Editing a nanobody against nuclear transport factor 2

The target is nuclear transport factor 2: MGDKPIWEHIGSSFIQHYYQLFDNDRTQLGAIYIDASCLTWEGQQFQGKAAIVEKLSSLPFQKIQHSIMAQDHQPTPDSCIISMAVGQLKVDEDPIMGFHQMFLLKNINDAWVCTNDMFRLALHNFG

The starting binder is a nanobody, numbered sequentially along its chain: QVQLQESGGGLVQAGGSLRLSCAASGNTSILYSMGWYRQAPGKEREFVAAIDLDGSTTYADSVKGRFTISRDNAKNTVYLQMNSLKPEDTAVYYCASLLQHYWGQGTQVTVSS

Computed backbone of the complex, before any changes:
């Protein structure tokens, strides 16, 4: 097992933490966003921690489980981290669906927070 | 709440070895990648080593080949094996979670020439 870049440790920890919170109690996701954060959910934008948590809390399902199949992480020139997750999710008793989600992570006050978040379901893949 | 407690520091002669431990308690299910940092008097805190849940590691260049980070997930404990210690390794060593900024209280390591 070779040396793993530090941004991969941080990015993978964020992804694990994010989906653990999301799947168990998404009302707790406010701690990972800030007032400057922006979420794009299936093309619709939500600005700020309060609007983001309200959107995520209002999603119309009782149970969800994300399964992460792949993730990629990149450092940015200004010391942020881009993290991308690709996987599957199961909502209630619905068929499993694919998804993609990208996060921009920034270290603020000695904590990594998400400042940008883009989510899409993977409808009708290219391949 | 998560609490981190370091132990195993002390005084050692140059060339010697020490093994630090970091025991986690509380809501440890939110801990993922863990690391060691150190701070010498009058200097900034600096990264030493990190380890994720699957055992992948990262080391600062100044400690590669001399220090080994490991973890025992069943015990919620992270270790730092420090070999071939140099006076330059003298510092307070801190255990931390990389994502959430939980920090231990620190343990003093002093390497005498």
């Amino acid at each position: 097992m070779g040396d793993k870049p530090i941004w991969e440790h941080i990015g993978s920890s964020f992804i694990q933490h994010y989906y653990q919170l999301f799947d168990n109690d998404r009302t707790q996701l406010g701690a990972i966003y800030i007032d400057a954060s922006c979420l794009t959910w299936e093309g619709q934008q939500f600005q700020g921690k309060a609007a983001i948590v309200e959107k995520l809390s209002s999603l119309p399902f009782q149970k969800i489980q994300h399964s992460i199949m792949a993730q990629d992480h990149q450092p940015t020139p200004d010391s942020c981290i881009i993290s991308m997750a690709v996987g599957q999710l199961k909502v209630d008793e619905d068929p499993i669906m694919g998804f993609h989600q990208m996060f921009l992570l920034k270290n603020i006050n000695d904590a990594w927070v998400c400042t940008n978040d883009m989510f899409r379901l993977a409808l009708h893949n290219f391949g | 709440q998560v609490q981190l407690q370091e132990s195993g520091g002390g005084l050692v002669q140059a060339g010697g070895s020490l093994r630090l431990s970091c025991a986690a308690s509380g809501n440890t299910s939110i801990l993922y990648s863990m690391g060691w940092y150190r701070q010498a008097p009058g200097k900034e805190r600096e990264f030493v080593a990190a380890i994720d849940l699957d055992g992948s590691t990262t080391y600062a260049d100044s400690v590669k080949g001399r220090f080994t980070i490991s973890r025992d997930n069943a015990k919620n404990t992270v270790y730092l094996q420090m070999n071939s210690l140099k006076p330059e390794d003298t510092a307070v060593y801190y255990c931390a979670s990389l994502l959430q900024h939980y920090w231990g209280q620190g343990t003093q390591v002093t390497v005498s020439s």

All structures and binding effects described here are predicted by computation, not measured in a laboratory.

The first variant carries G55V, in the binder's CDR2 loop, where G55 only grazes target M1. Were the binder to take on this edit, the predicted result would be a loss of binding. The variant cannot be placed reliably on the target, and the starting design is kept. Glycine may allow a loop shape that valine resists.

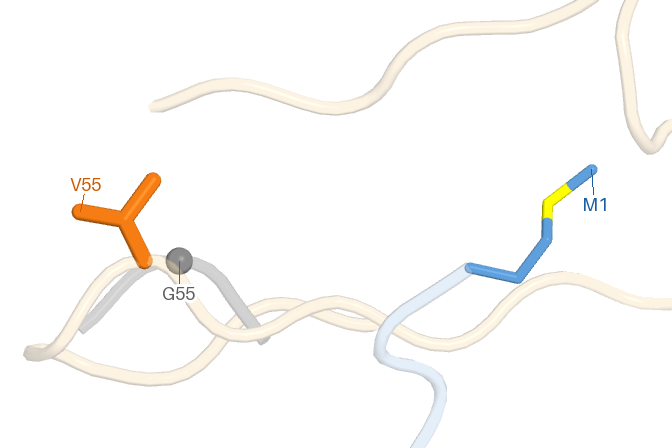
G55V near target M1, with the old side chain in gray, the new one in orange and the target in blue. These views use one predicted model apiece and draw its polar contacts as dashes; a bond that most other predictions lack is treated as absent in the text.

H101N changes a CDR3 histidine that rests against target D110 and A111 and hydrogen-bonds to their backbone. This variant is classed as strongly affinity-enhancing in the prediction and becomes the best design so far. The asparagine still lies against target D110 but hydrogen-bonds to the backbone of target N109. A compact amide probably suits this target loop better than a ring does.

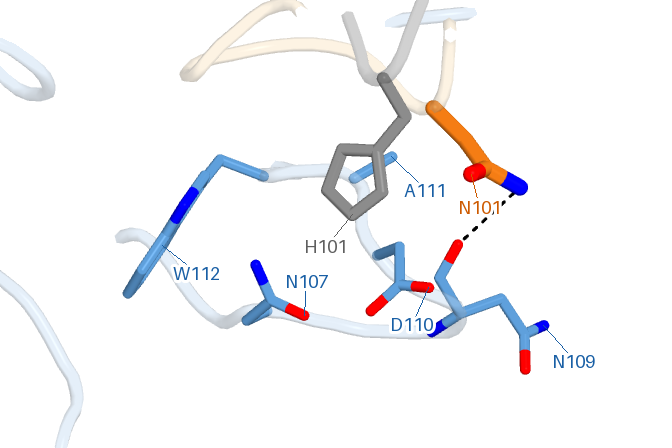
H101N beside target N109, D110, A111 and W112.

Y32A and N101F come together. Binder Y32, in CDR1, lies against target S13, Q16 and H17 and hydrogen-bonds to H17 and Q20, while binder N101 meets target N109 and D110. According to the structural model, the pair greatly decreases binding, so it is dropped. No dependable complex emerges. Both edits remove hydrogen-bonding groups, a plausible cause, but their effects cannot be separated.

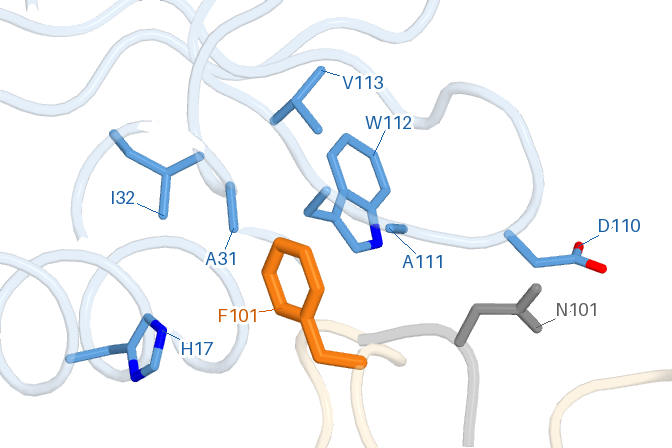
N101F with nearby target residues, including H17, D110, A111 and W112.

L99T alters a CDR3 leucine that nestles against target S13, F14 and H17 and forms a backbone-to-backbone hydrogen bond with target W112. With this edit, the expected result is a large loss of binding, and leucine stays. Threonine touches target I10, S13, F14 and W112 and hydrogen-bonds to S13 and the backbone of F14, but the bond to W112 disappears. Binder Q100 and N101 gain contacts, while binder S33 loses its hydrogen bonds to target S13. New polar contacts apparently cannot replace a well-seated hydrophobic side chain.

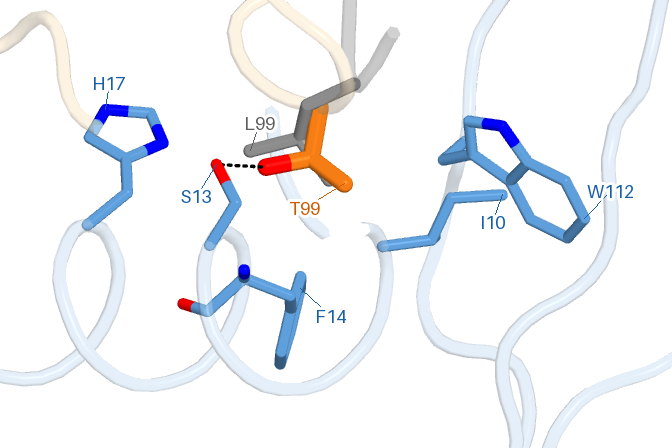
L99T among target I10, S13, F14, H17 and W112.

S56K replaces a CDR2 serine that leans on target K4. The prediction classes this variant as strongly affinity-reducing, and it is set aside. Its position on the target is uncertain, but repulsion between the new lysine and target K4 is a reasonable inference.

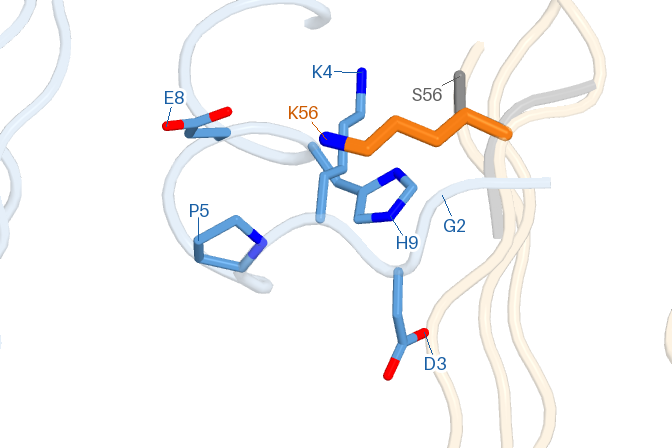
S56K overlaid on the earlier design's pose, near target D3, K4, E8 and H9.

D52N and T58S both fall in CDR2. Binder D52 forms a salt bridge with target K4 and touches target H9. Binder T58 touches target D3 and hydrogen-bonds to target H9 and the backbone of K4. In the model, the pair sharply decreases binding, and neither edit is kept. The new contacts cannot be assigned with confidence. Losing the salt bridge's negative charge may be responsible, although losing threonine's methyl group could also matter.

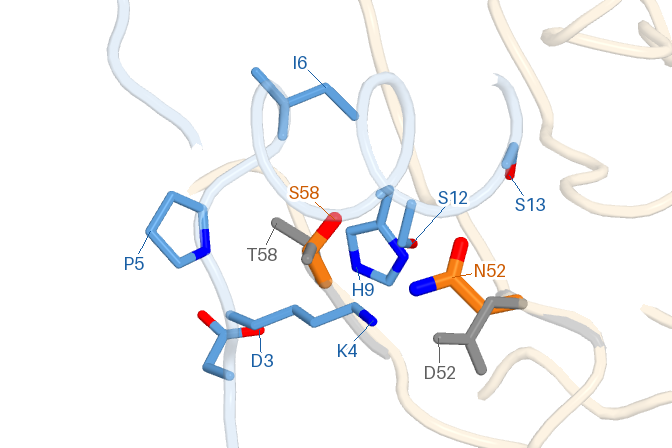
D52N and T58S overlaid on the earlier design's pose, near target D3, K4, I6 and H9.

L53S and Q100K alter residues with only faint contacts: binder L53 in CDR2 with target Q16, and binder Q100 in CDR3 with target H17, D110 and A111. Were the binder to adopt both, a large loss of binding would be expected, so it keeps neither. The model settles on no clear arrangement, and the light original contacts do not explain the loss.

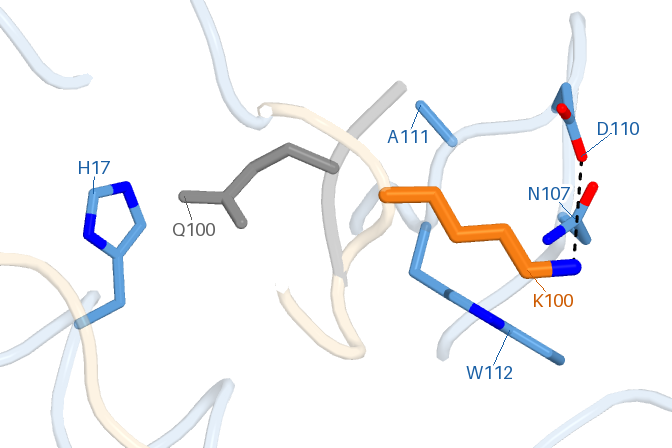
Q100K near target H17, D110, A111 and W112.

T58V changes the threonine that touches target D3 and hydrogen-bonds to target H9 and the K4 backbone. Its predicted classification is strongly affinity-reducing, and T58 is retained. There is no trustworthy complex to inspect. Valine has nearly the shape of threonine but carries a methyl in place of the hydroxyl, which suggests that hydrogen bonding matters here.

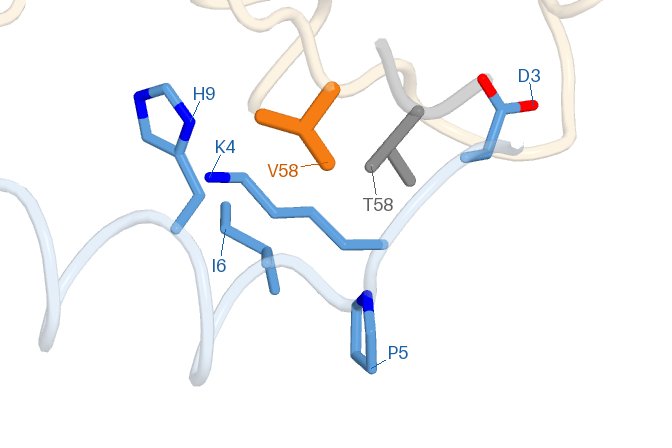
T58V beside target D3, K4, P5, I6 and H9.

I30L is paired with L53R. Binder I30, in CDR1, sits against target H17, and binder L53 brushes target Q16. According to the model, the pair leaves binding about the same, and the best design so far stands. The new leucine only skims target H17, and the arginine skims target Q16 and Q20. Both may lie peripherally enough to tolerate these replacements.

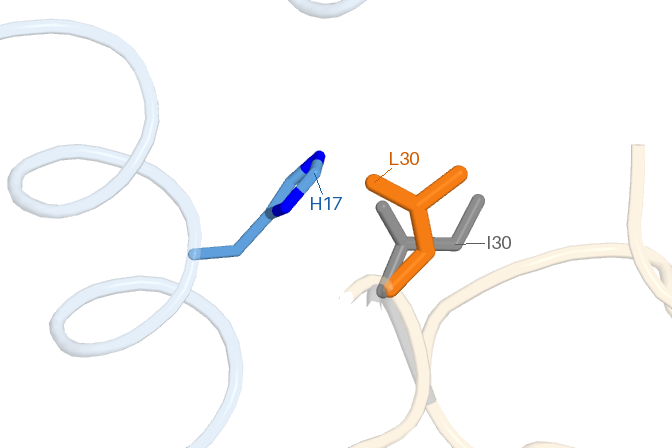
I30L next to target H17.

S56D and T57A change neighbors in CDR2. Binder S56 rests on target K4, and binder T57 shares a backbone-to-backbone hydrogen bond with that lysine. Were the binder to take on both, the predicted result would be an improvement in binding, and they join H101N in the best design so far. D56 lightly touches target K4 and H9, as does A57, which also brushes target G2 and D3. Elsewhere, the backbone of binder S29 gains a hydrogen bond to target Q20, binder S33 bonds to the side chain of target H9 instead of its backbone, and binder Y59 loses a backbone hydrogen bond to target D3. A negative charge near target K4 may help, as may a small resettling of the interface, but neither edit can be credited alone.

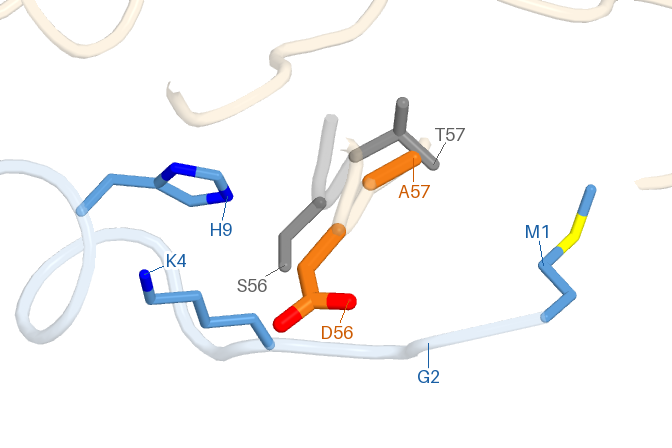
S56D and T57A near target M1, G2, K4 and H9.

Y32S comes with D56N. Binder Y32 spans target S13, Q16, H17 and Q20, while binder D56 grazes target K4 and H9. The variant is computed to be strongly affinity-reducing and is discarded. Serine touches target S13 and hydrogen-bonds to Q16, but lacks tyrosine's bonds to H17 and Q20. N56 keeps the same light contacts, and binder N101 loses its bond to target N109. Serine is probably too short to cover the helix, though the lost charge at binder position 56 may contribute.

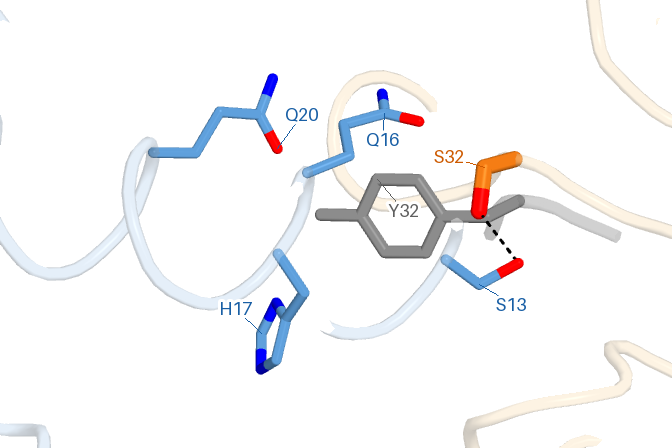
Y32S facing target S13, Q16, H17 and Q20.

S33D replaces a CDR1 serine that lies against target H9 and hydrogen-bonds to both H9 and S13. In the structural model, this edit greatly decreases binding, so serine remains. Aspartate touches both target residues but hydrogen-bonds to neither. Binder S29 and I30 lose their hold on target Q20 and H17, while binder T58 and Y59 gain contacts near the target's N-terminus. The larger, charged side chain seems to dislodge CDR1.

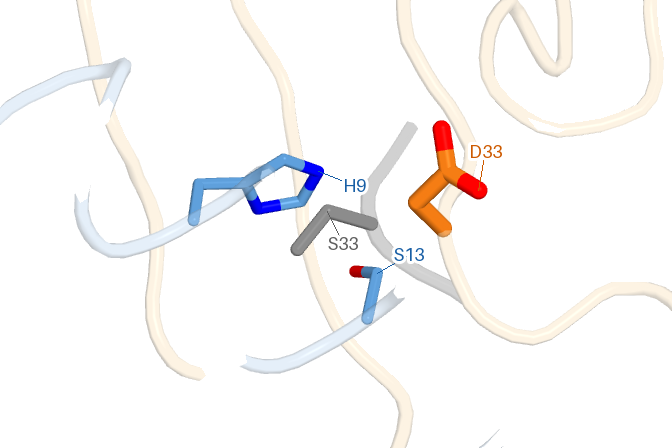
S33D beside target H9 and S13.

Q100G removes a CDR3 side chain at a position that now just brushes target D110 and A111. With this edit, a loss of binding would be expected, and glutamine is kept. Glycine makes similarly faint contacts, and binder W103 comes to rest on target D110. In CDR1, however, S29 loses its bond to target Q20, I30 its packing against target H17, and Y32 its bond to that histidine. A more flexible CDR3 may change how the whole binder sits.

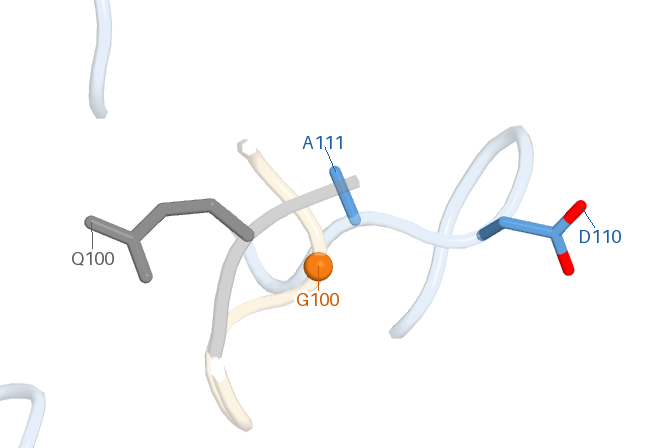
Q100G near target D110 and A111.

I30L now appears alone, replacing the isoleucine that sits against target H17. The prediction classes it as essentially affinity-neutral, and it is not carried forward. Leucine again makes only glancing contact with that histidine, suggesting that close packing here contributes little.

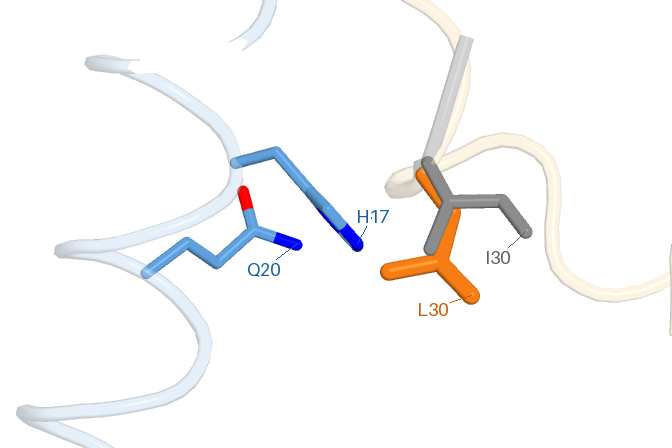
I30L near target H17 and Q20.

S33D is combined with M34L in CDR1. Binder S33 hydrogen-bonds to target H9 and S13, whereas binder M34 has no consistent target contact. According to the model, the pair sharply decreases binding, and both edits are left behind. Aspartate touches and hydrogen-bonds to target H9 but has no bond to S13, and L34 makes no lasting contact. Binder S29, I30 and Y32 all lose contacts. Since S33D alone is also predicted to be very damaging, it is the likely cause.

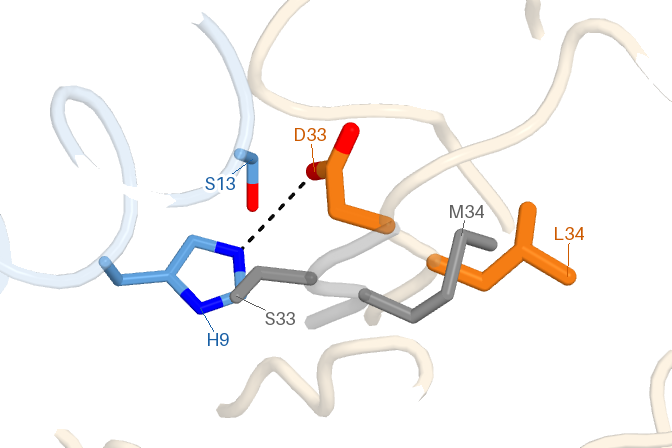
S33D and M34L with target H9 and S13.

Y32N replaces the tyrosine that lies along target S13, Q16 and H17 and hydrogen-bonds to H17 and Q20. Were the binder to accept it, the predicted result would be a large loss of binding, so tyrosine stays. Asparagine scarcely reaches target S13, Q16 and H17. Binder I30 also loses its packing against target H17, and binder S33 its contacts with target H9. As with alanine and serine, a small residue apparently cannot supply the reach and surface of the hydroxyl-bearing ring.

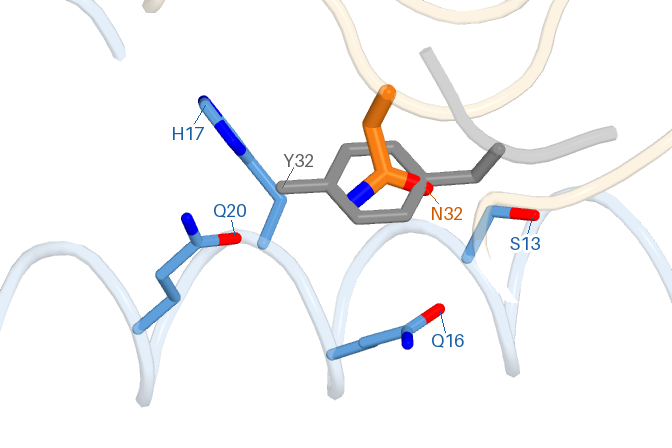
Y32N facing target S13, Q16, H17 and Q20.

L53I changes the CDR2 leucine that grazes target Q16. This variant is predicted to be affinity-reducing and is not kept. Isoleucine grazes the same residue, so the contacts leave the difference unexplained.

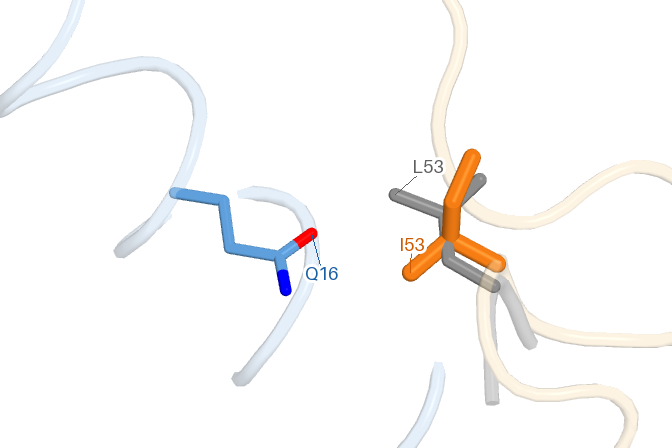
L53I next to target Q16.

The best design overall carries S56D, T57A and H101N, has a confidently modelled interface, and is predicted to bind far better than the starting nanobody: QVQLQESGGGLVQAGGSLRLSCAASGNTSILYSMGWYRQAPGKEREFVAAIDLDGDATYADSVKGRFTISRDNAKNTVYLQMNSLKPEDTAVYYCASLLQNYWGQGTQVTVSS

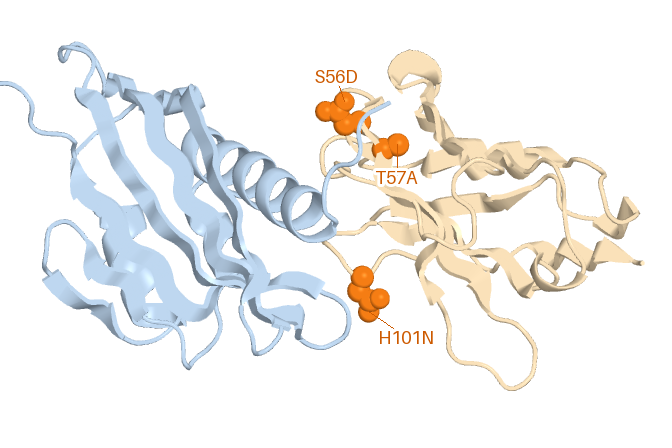
The final complex, with the target in pale blue, the binder in pale orange and the side chains changed by S56D, T57A and H101N as orange spheres.

Against this target, the predictions favor a binder that covers the helical surface from target H9 to Q20 and holds the loops nearby. On the helix, they favor tyrosine at binder position 32 for broad packing and hydrogen bonds, a small, uncharged serine at 33 for bonding to target H9 and S13, and a hydrophobic leucine at 99 against target F14 and W112. At the loop containing target N109 and D110, they favor a compact amide at binder position 101, the clearest gain from a single edit.

Around target K4, the predictions favor an acidic, hydrogen-bonding CDR2, with threonine at 58 and aspartate at 52 and 56, although the evidence for both aspartates comes from paired edits. Binder position 30 accepts isoleucine or leucine. The predictions argue against lysine at binder position 56, small residues at 32, aspartate at 33, valine at 58 and threonine at 99. They also favor keeping binder G55 and Q100 and avoiding isoleucine at 53, even though these positions hardly touch the target.